# Substitutions at the interface of a minibinder with Mini-ribonuclease 3

Target, Mini-ribonuclease 3: MKKTETDTDPNLLNSLALAYMGDAVIEVYVRKAIISSSGVTKPHALHVQAVDYVSAKSQSRFLHELMDEGFLTEDELNAVRRGRNAKSHSVPRNTDVQTYNFSTGFEALIGVLFFMGKQERIEEIMEKMFINHPVERSGH

Starting minibinder, 64 residues: SDDENYTDEEVLRLYAELIQAAEKLAKKEGLSEEEFEYIVVYGLQQSPSEAKEIIEELKKKIAQ

The predicted pose of the binder on its target:
């Protein structure tokens, strides 16, 4: 047991803080998936391959897929909306605002689930990501 | 270095602890959202051992 010892209601946490936590969680799952599926372990190669999953474009695309497929519950959609509507911080250059807001919404969703201790749900969502966008095995 | 001994789960718990401490300090001292965001962004960019030091500094300020 870990988890649930923290008496923090995720709905009271700052939405940008939730998104930053979600970013860290997503990175962990993406690295694990790349290592287990492709055997890649060198830091540079992991970084290159991870970009295909952790970039704002990729996260925005995946969030749209989840919404289109009806994969998210109403409470999860509320977490997404709060993350999309969070006060702006520096938007990265070369990323349009819509894409950035959607990626922040996905990260905030994962952050909320993490603070609620819903690890199995995070695993379902991340597995869906790799089903939709399979990790490519290193060729030879 | 001590950072090599942290599992992914331990790192995520450290980051969660850092965020919660920053939120508590921000409420205690009336920090702006920008000041809070800076603490969180900076802290989550650090190694696990450095993040642990930041957590202890935040806790000291909360206790003051």
């Amino acid at each position: 047991m870990k988890k649930t010892e923290t008496d923090t209601d995720p709905n009271l946490l700052n939405s940008l803080a939730l998104a930053y936590m979600g970013d860290a969680v997503i990175e962990v799952y993406v690295r694990k998936a790349i290592i287990s599926s492709s055997g890649v372990t060198k830091p540079h190669a992991l970084h290159v391959q991870a970009v295909d999953y952790v970039s704002a474009k990729s996260q925005s695309r995946f969030l749209h897929e989840l919404m289109d497929e009806g994969f998210l519950t109403e409470d999860e959609l509320n977490a997404v909306r709060r993350g999309r509507n969070a006060k702006s911080h520096s938007v990265p250059r070369n990323t349009d605002v819509q894409t950035y807001n959607f990626s922040t919404g996905f990260e905030a969703l994962i952050g909320v689930l993490f603070f609620m201790g819903k690890q199995e749900r995070i695993e379902e969502i991340m597995e869906k990501m790799f089903i939709n966008h399979p990790v490519e095995r290193s060729g030879h | 270095s001590d950072d090599e001994n942290y599992t992914d789960e331990e790192v995520l718990r450290l980051y969660a602890e850092l965020i919660q401490a920053a939120e508590k300090l921000a409420k205690k001292e009336g920090l702006s959202e920008e000041e809070f965001e800076y603490i969180v962004v900076y802290g989550l960019q650090q190694s696990p051992s450095e993040a642990k030091e930041i957590i202890e500094e935040l806790k000291k300020k909360i206790a003051q």

The site was a largely hydrophobic helical surface formed by target Ala17, Tyr20, Met21, Ala24, Val25, Val28, Phe114 and Phe115. It also included target Leu16, the loop residues Leu13 and Asn14, and the basic Arg31 and Lys32. In the starting design, binder helix 1 lay across target Met21 and its neighbors, while helix 2 gathered around target Tyr20.

All structures and outcomes were computed, so they describe predicted interface quality and were not tested by experiment. In each round, substitutions were made in the binder and compared with the parent sequence, the best design up to that point.

## Helix 1 and its flanks

In round 1, changing glutamine 20 to arginine and glutamate 23 to histidine was predicted to be strongly beneficial. Binder Gln20 had touched target Thr6 and Phe115, and Arg20 kept only Phe115. Binder His23 rested on target Leu13, as Glu23 had. These contacts did not explain the gain, and neither substitution could be credited alone. Both were carried forward.

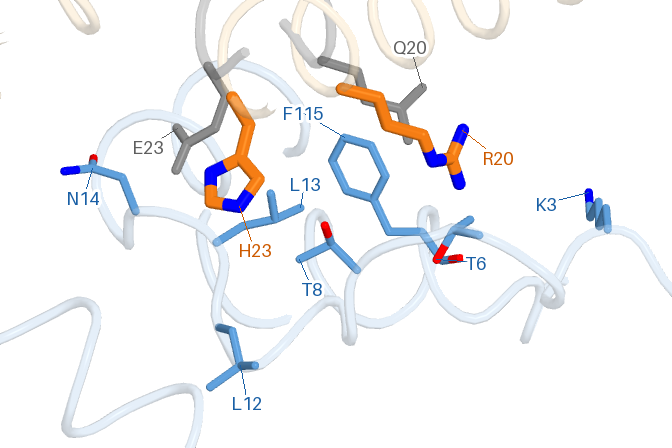
Glutamine 20 to arginine and glutamate 23 to histidine, with old side chains gray, new ones orange, and target residues, including Thr6, Leu13 and Phe115, blue. In every panel, a dashed line is a polar contact in that particular model; the text goes by what most predictions agree on, which may be fewer bonds.

Round 2 combined tyrosine 15 to valine with alanine 16 to glutamate, which the calculation strongly disfavored. Binder Tyr15 had covered target Met21 and Ala24, and binder Ala16 had fitted against target Phe114 and Phe115. The variant could not be placed reliably. Valine may have been too short to replace the ring, and a carboxylate probably suited the phenylalanines poorly. The parent sequence was retained.

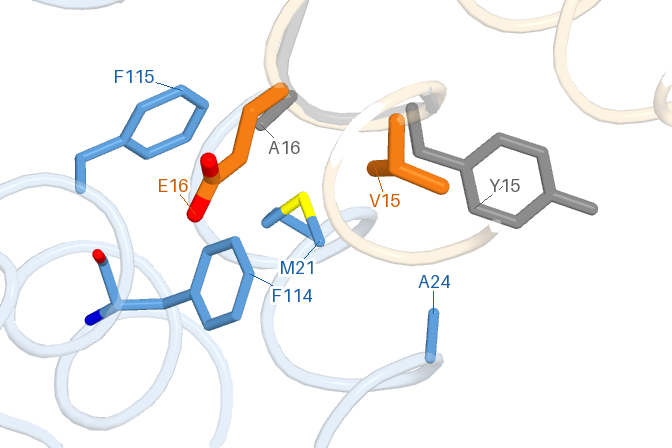
Tyrosine 15 to valine and alanine 16 to glutamate, overlaid on the parent pose beside target Met21, Ala24, Phe114 and Phe115.

Arginine 13 to proline and tyrosine 15 to histidine, in round 3, were predicted to be highly deleterious together. Binder position 13 only grazed target Phe114 before and after, while binder His15 kept target Met21 but lost Ala24. The smaller, more polar ring may have covered the surface less well, and proline, which lacks a backbone amide hydrogen, may have strained helix 1. Neither was kept.

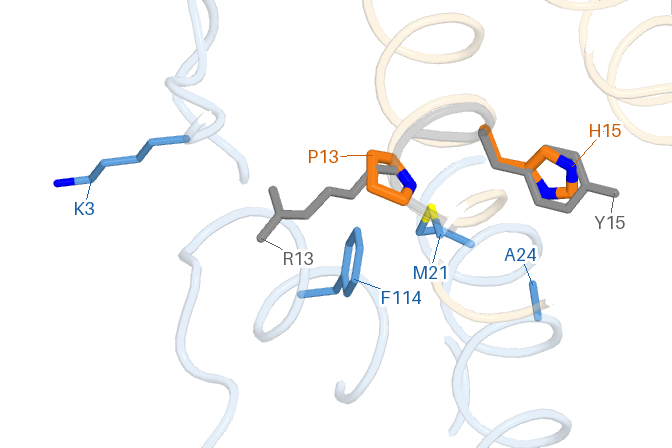
Tyrosine 15 to histidine and arginine 13 to proline, with target Met21, Ala24 and Phe114.

Round 4 introduced arginine 13 to tyrosine and histidine 23 to methionine, and the pair was heavily disfavored. Binder Arg13 had made only marginal contact with target Phe114, and binder His23 had leaned on target Leu13. No dependable binding mode emerged. The earlier contacts offered little explanation, since methionine would ordinarily suit a leucine neighbor. The parent sequence stood.

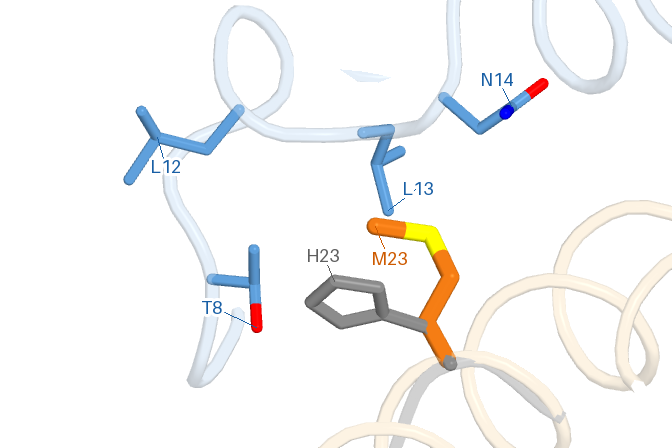
Histidine 23 to methionine, superposed on the parent pose near target Leu12, Leu13 and Asn14.

For round 5, aspartate 8 to valine and lysine 24 to isoleucine gave a severely deleterious prediction. Binder Asp8 had contacted target Val28 and formed a salt bridge with target Arg31, while binder Lys24 had formed one with target Asp7. The variant's position was uncertain, but neither aliphatic replacement could preserve a charge pair, which plausibly contributed. Both were discarded.

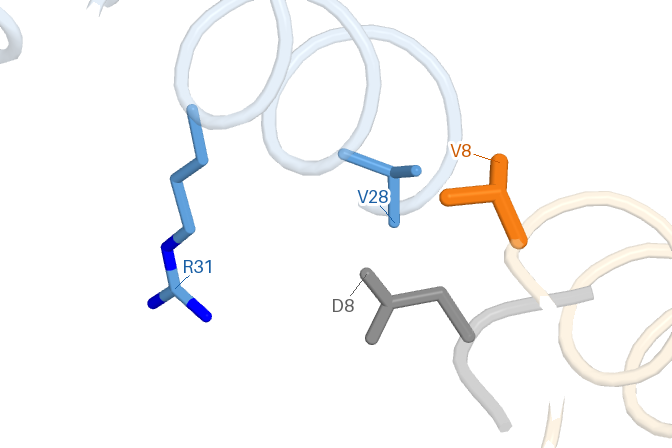
Aspartate 8 to valine, beside target Val28 and Arg31.

## The hydrophobic center and polar rim

Round 6 paired isoleucine 19 to leucine with glutamate 34 to serine and was strongly disfavored by the calculation. Binder Ile19 had sat against target Met21 and Phe115, whereas binder Glu34 had no persistent partner. The variant yielded no trustworthy complex. The site may prefer the β-branched shape of isoleucine, although serine could also have destabilized helix 2. The parent sequence was unchanged.

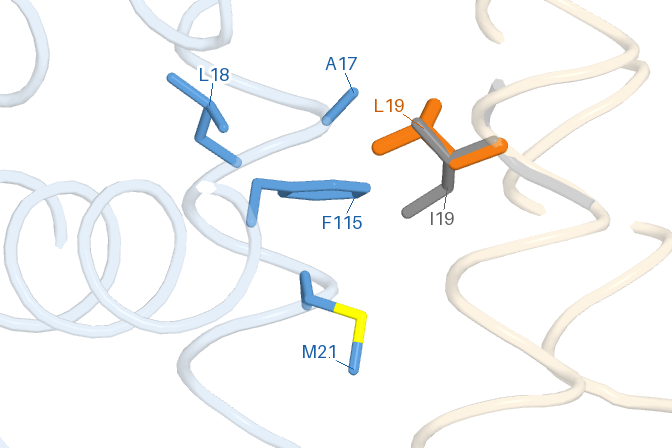
Isoleucine 19 to leucine, overlaid on the parent pose among target Ala17, Leu18, Met21 and Phe115.

In round 7, leucine 12 to methionine with glutamate 33 to aspartate was predicted to be markedly deleterious. Binder Leu12 had nestled among target Met21, Ala24, Val25, Val28 and Phe114, and methionine lost the Ala24 contact. Binder Glu33 had made a hydrogen bond to target Asn14 and a salt bridge to target Lys87, but the shorter Asp33 merely brushed Asn14. Shape, reach or both appeared to matter even in these conservative substitutions, which were dropped.

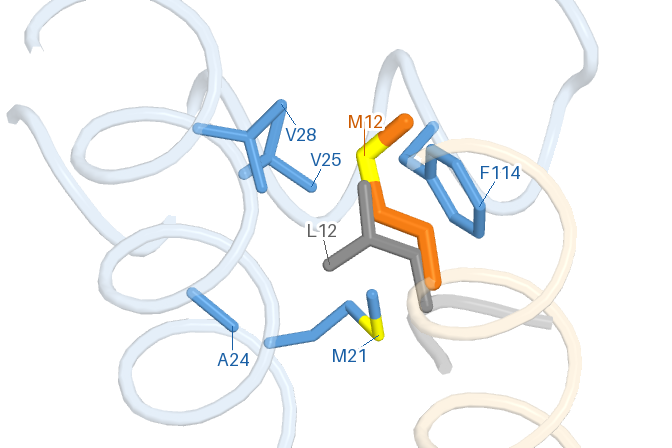
Leucine 12 to methionine, among target Met21, Ala24, Val25, Val28 and Phe114.

Alanine 16 to tyrosine and histidine 23 to asparagine followed in round 8 and were disfavored by a wide margin. The methyl group of binder Ala16 had met target Phe114 and Phe115, and binder His23 had met target Leu13. With no reliable model of the variant, crowding by tyrosine and poorer packing by asparagine remained conjectures. Neither substitution advanced.

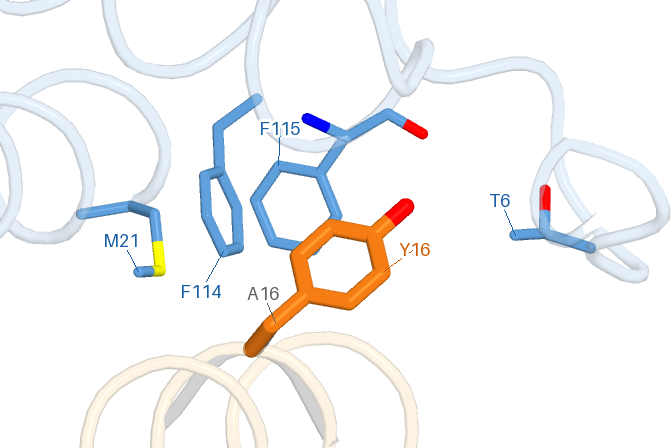
Alanine 16 to tyrosine, superposed on the parent pose near target Met21, Phe114 and Phe115.

Round 9 shortened arginine 20 to alanine and lysine 24 to alanine, with a strongly deleterious predicted effect. Binder Arg20 had lain against target Phe115, whereas Ala20 scarcely reached target Thr8 and Phe115. Binder position 24 lost its salt bridge to target Asp7, and the hydrogen bond from binder Glu33 to target Asn14 also disappeared. Longer side chains at this edge may have helped seat the binder. The parent sequence was kept.

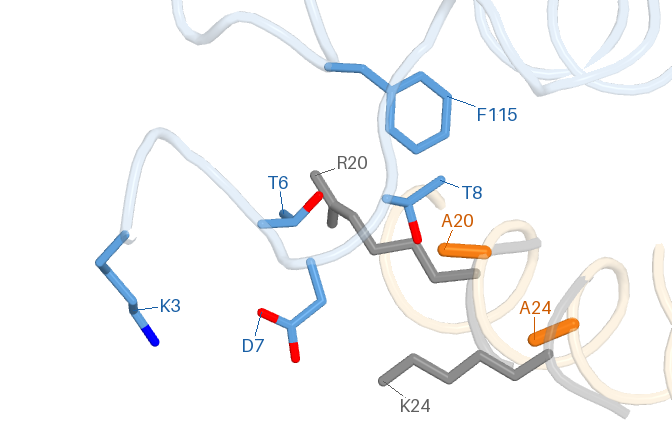
Arginine 20 to alanine and lysine 24 to alanine, with target Asp7, Thr8 and Phe115.

## Around target Tyr20, Phe115 and Leu13

In round 10, arginine 20 to glutamine and leucine 44 to phenylalanine were together favored by the calculation. The restored binder Gln20 maintained contact with target Phe115. Binder Leu44 had touched only target Tyr20, but Phe44 reached Met21 as well. Elsewhere, binder Ile19 gained contact with target Ala17, and binder Glu37 gained a hydrogen bond to target Asn14. The broader aromatic side chain plausibly filled the interface better, though its effect was not isolated. Both substitutions entered the parent sequence.

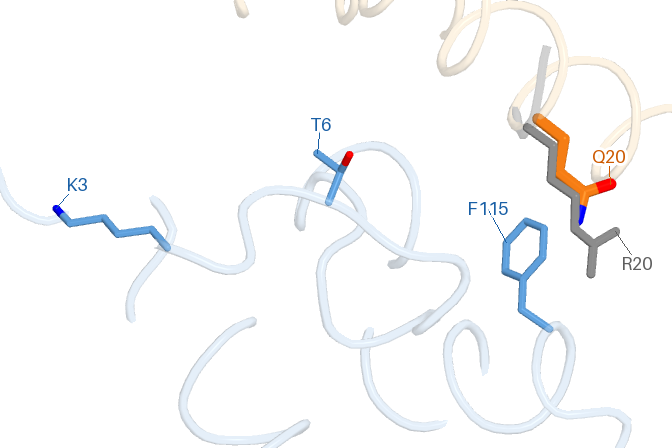
Arginine 20 to glutamine, near target Lys3, Thr6 and Phe115.

Round 11, histidine 23 to glutamate with alanine 51 to isoleucine, was predicted to be beneficial. Binder position 23 returned to its starting residue and still touched target Leu13. Binder position 51, in helix 3, had no lasting target contact as either residue. The contacts left the gain unexplained, although isoleucine might have improved packing within the binder. This variant became the parent sequence.

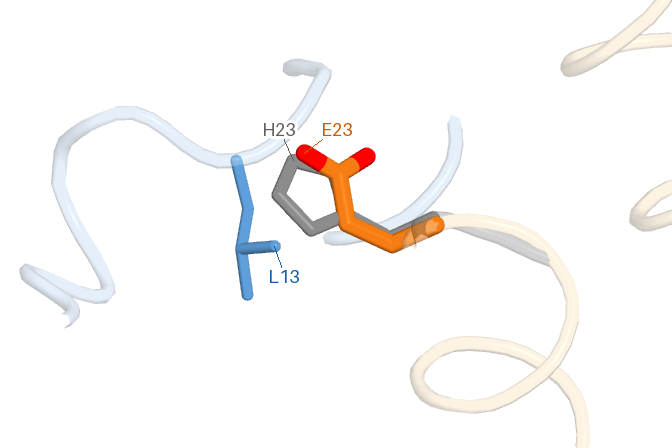
Histidine 23 to glutamate, beside target Leu13.

## From target Asn14 to the central patch

Serine 1 to aspartate and isoleucine 19 to phenylalanine, in round 12, were sharply disfavored. Binder Ser1 had no stable partner on the target, while binder Ile19 had fitted between target Ala17, Met21 and Phe115. The calculation found no convincing placement for the variant. A rigid ring may have been too large for that space, though a contribution from the terminal substitution could not be excluded. Neither was adopted.

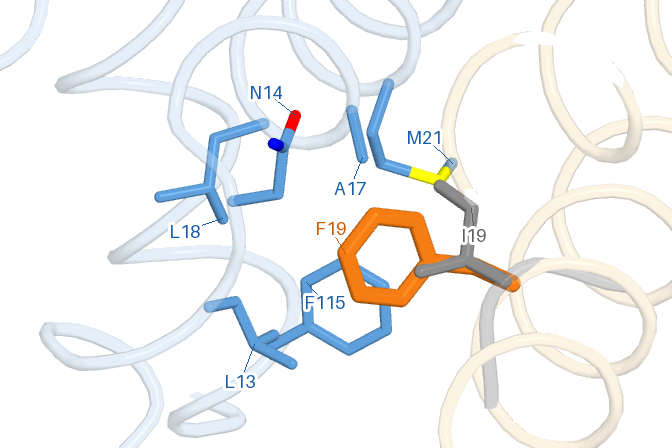
Isoleucine 19 to phenylalanine, overlaid on the parent pose among target Ala17, Met21 and Phe115.

Round 13 changed lysine 24 to glutamate and glutamate 37 to glutamine, a combination predicted to be highly deleterious. Binder Lys24 no longer had a steady target contact in this parent sequence. Binder Glu37 had hydrogen-bonded to target Asn14 and touched target Leu16. The variant's binding mode was unresolved. Glutamine may have been a weaker hydrogen-bond acceptor, or binder Glu24 may have repelled target Asp7. The parent sequence remained in place.

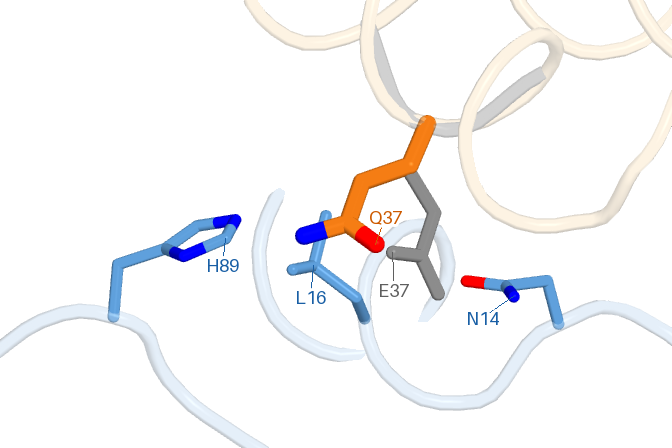
Glutamate 37 to glutamine, superposed on the parent pose near target Asn14, Leu16 and His89.

In round 14, tyrosine 15 to phenylalanine and isoleucine 19 to tyrosine were strongly disfavored as a pair. Both original binder residues had contacted target Met21, with Tyr15 also reaching target Ala24 and Ile19 reaching target Ala17 and Phe115. No credible arrangement was obtained. Excess bulk at binder position 19 would agree with round 12, but the lost hydroxyl at position 15 was not assessed separately. The variant was set aside.

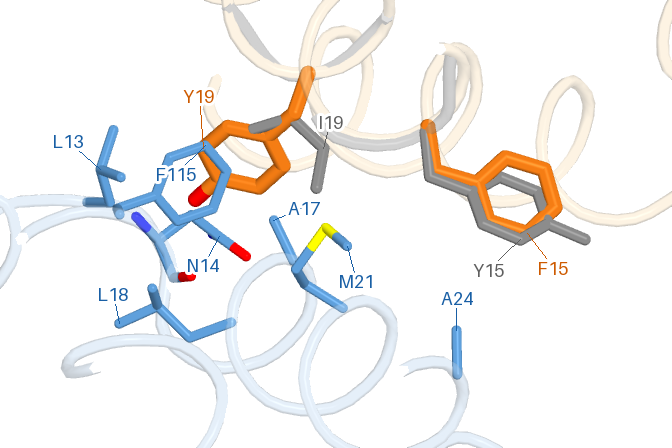
Isoleucine 19 to tyrosine and tyrosine 15 to phenylalanine, overlaid on the parent pose with target Ala17, Met21, Ala24 and Phe115.

Round 15 brought leucine 12 to glutamate and glutamate 33 to leucine, and the prediction was severely deleterious. Binder Leu12 had occupied the nonpolar patch around target Val25, and binder Glu33 had hydrogen-bonded to target Asn14. The variant could not be positioned with confidence. Burying a charge in that patch would probably be costly, and a leucine side chain cannot form the hydrogen bond. Neither was carried forward.

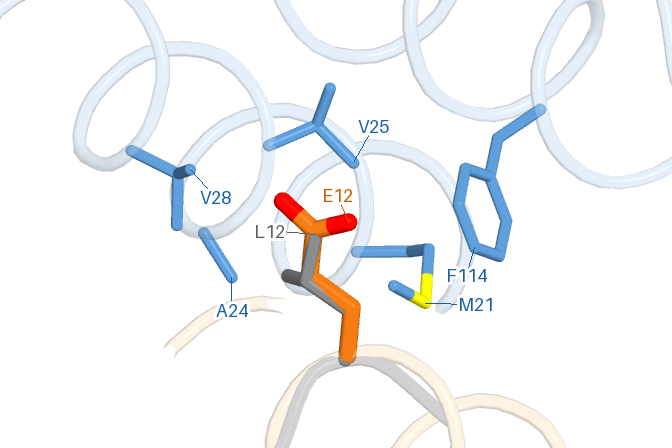
Leucine 12 to glutamate, superposed on the parent pose among target Met21, Ala24, Val25, Val28 and Phe114.

Phenylalanine 36 to tyrosine and valine 41 to leucine, in round 16, were heavily disfavored by the calculation. Binder Phe36 had rested on target Asn14 and Ala17, and binder Val41 on target Tyr20. The modelled complex was unreliable. Both substitutions added bulk, suggesting limited room on this face of helix 2, and the new hydroxyl may have lacked a partner. The parent sequence was retained.

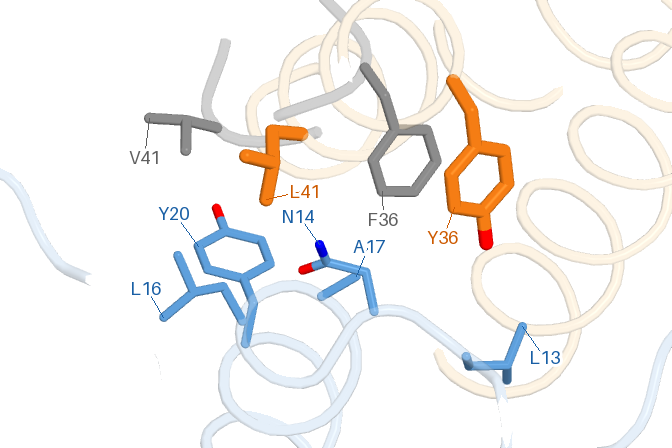
Phenylalanine 36 to tyrosine and valine 41 to leucine, with target Asn14, Ala17 and Tyr20.

## The whole interface

The highest-ranked design came from round 11: SDDENYTDEEVLRLYAELIQAAEKLAKKEGLSEEEFEYIVVYGFQQSPSEIKEIIEELKKKIAQ

It ranked far above the start, and its interface was predicted with confidence. Because binder positions 20 and 23 had reverted, it differed only by leucine 44 to phenylalanine and alanine 51 to isoleucine. The round 1 substitutions were therefore not needed for its predicted advantage.

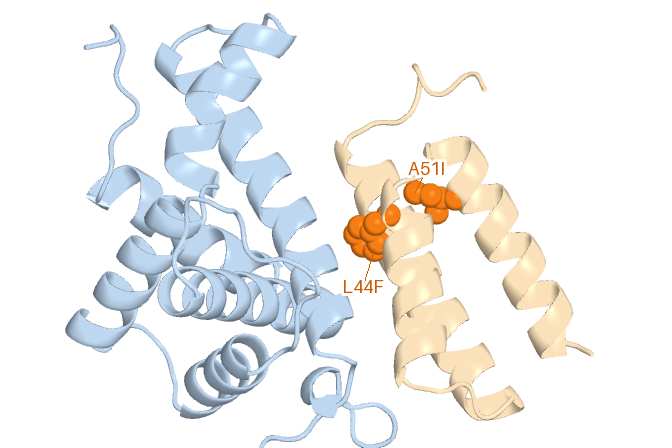
The final complex, with the target pale blue, the binder pale orange, and the side chains that differ from the start as orange spheres.

The predictions favored a closely fitted nonpolar face on binder helix 1. This comprised leucine at 12 in the patch around target Val25, tyrosine at 15 over target Met21 and Ala24, a small residue at 16 against target Phe115, and isoleucine at 19 between target Ala17, Met21 and Phe115. On helix 2, the favored design placed Phe36 and Val40 on target Ala17, Val41 on target Tyr20, and an aromatic ring at 44 across target Tyr20 and Met21.

At the rim, the predictions favored acidic side chains: binder Asp8 and Glu9 paired with target Arg31 and Lys32, and binder Glu33 and Glu37 hydrogen-bonded to target Asn14. Binder position 20 accommodated glutamine or arginine, and position 23 glutamate or histidine. As substitutions came in pairs, individual preferences remained inferences. The predictions argued against charge in the hydrophobic center, extra bulk at binder positions 16 and 19, a smaller residue at 15, proline within helix 1, and shortening or neutralizing the acidic residues that met the target.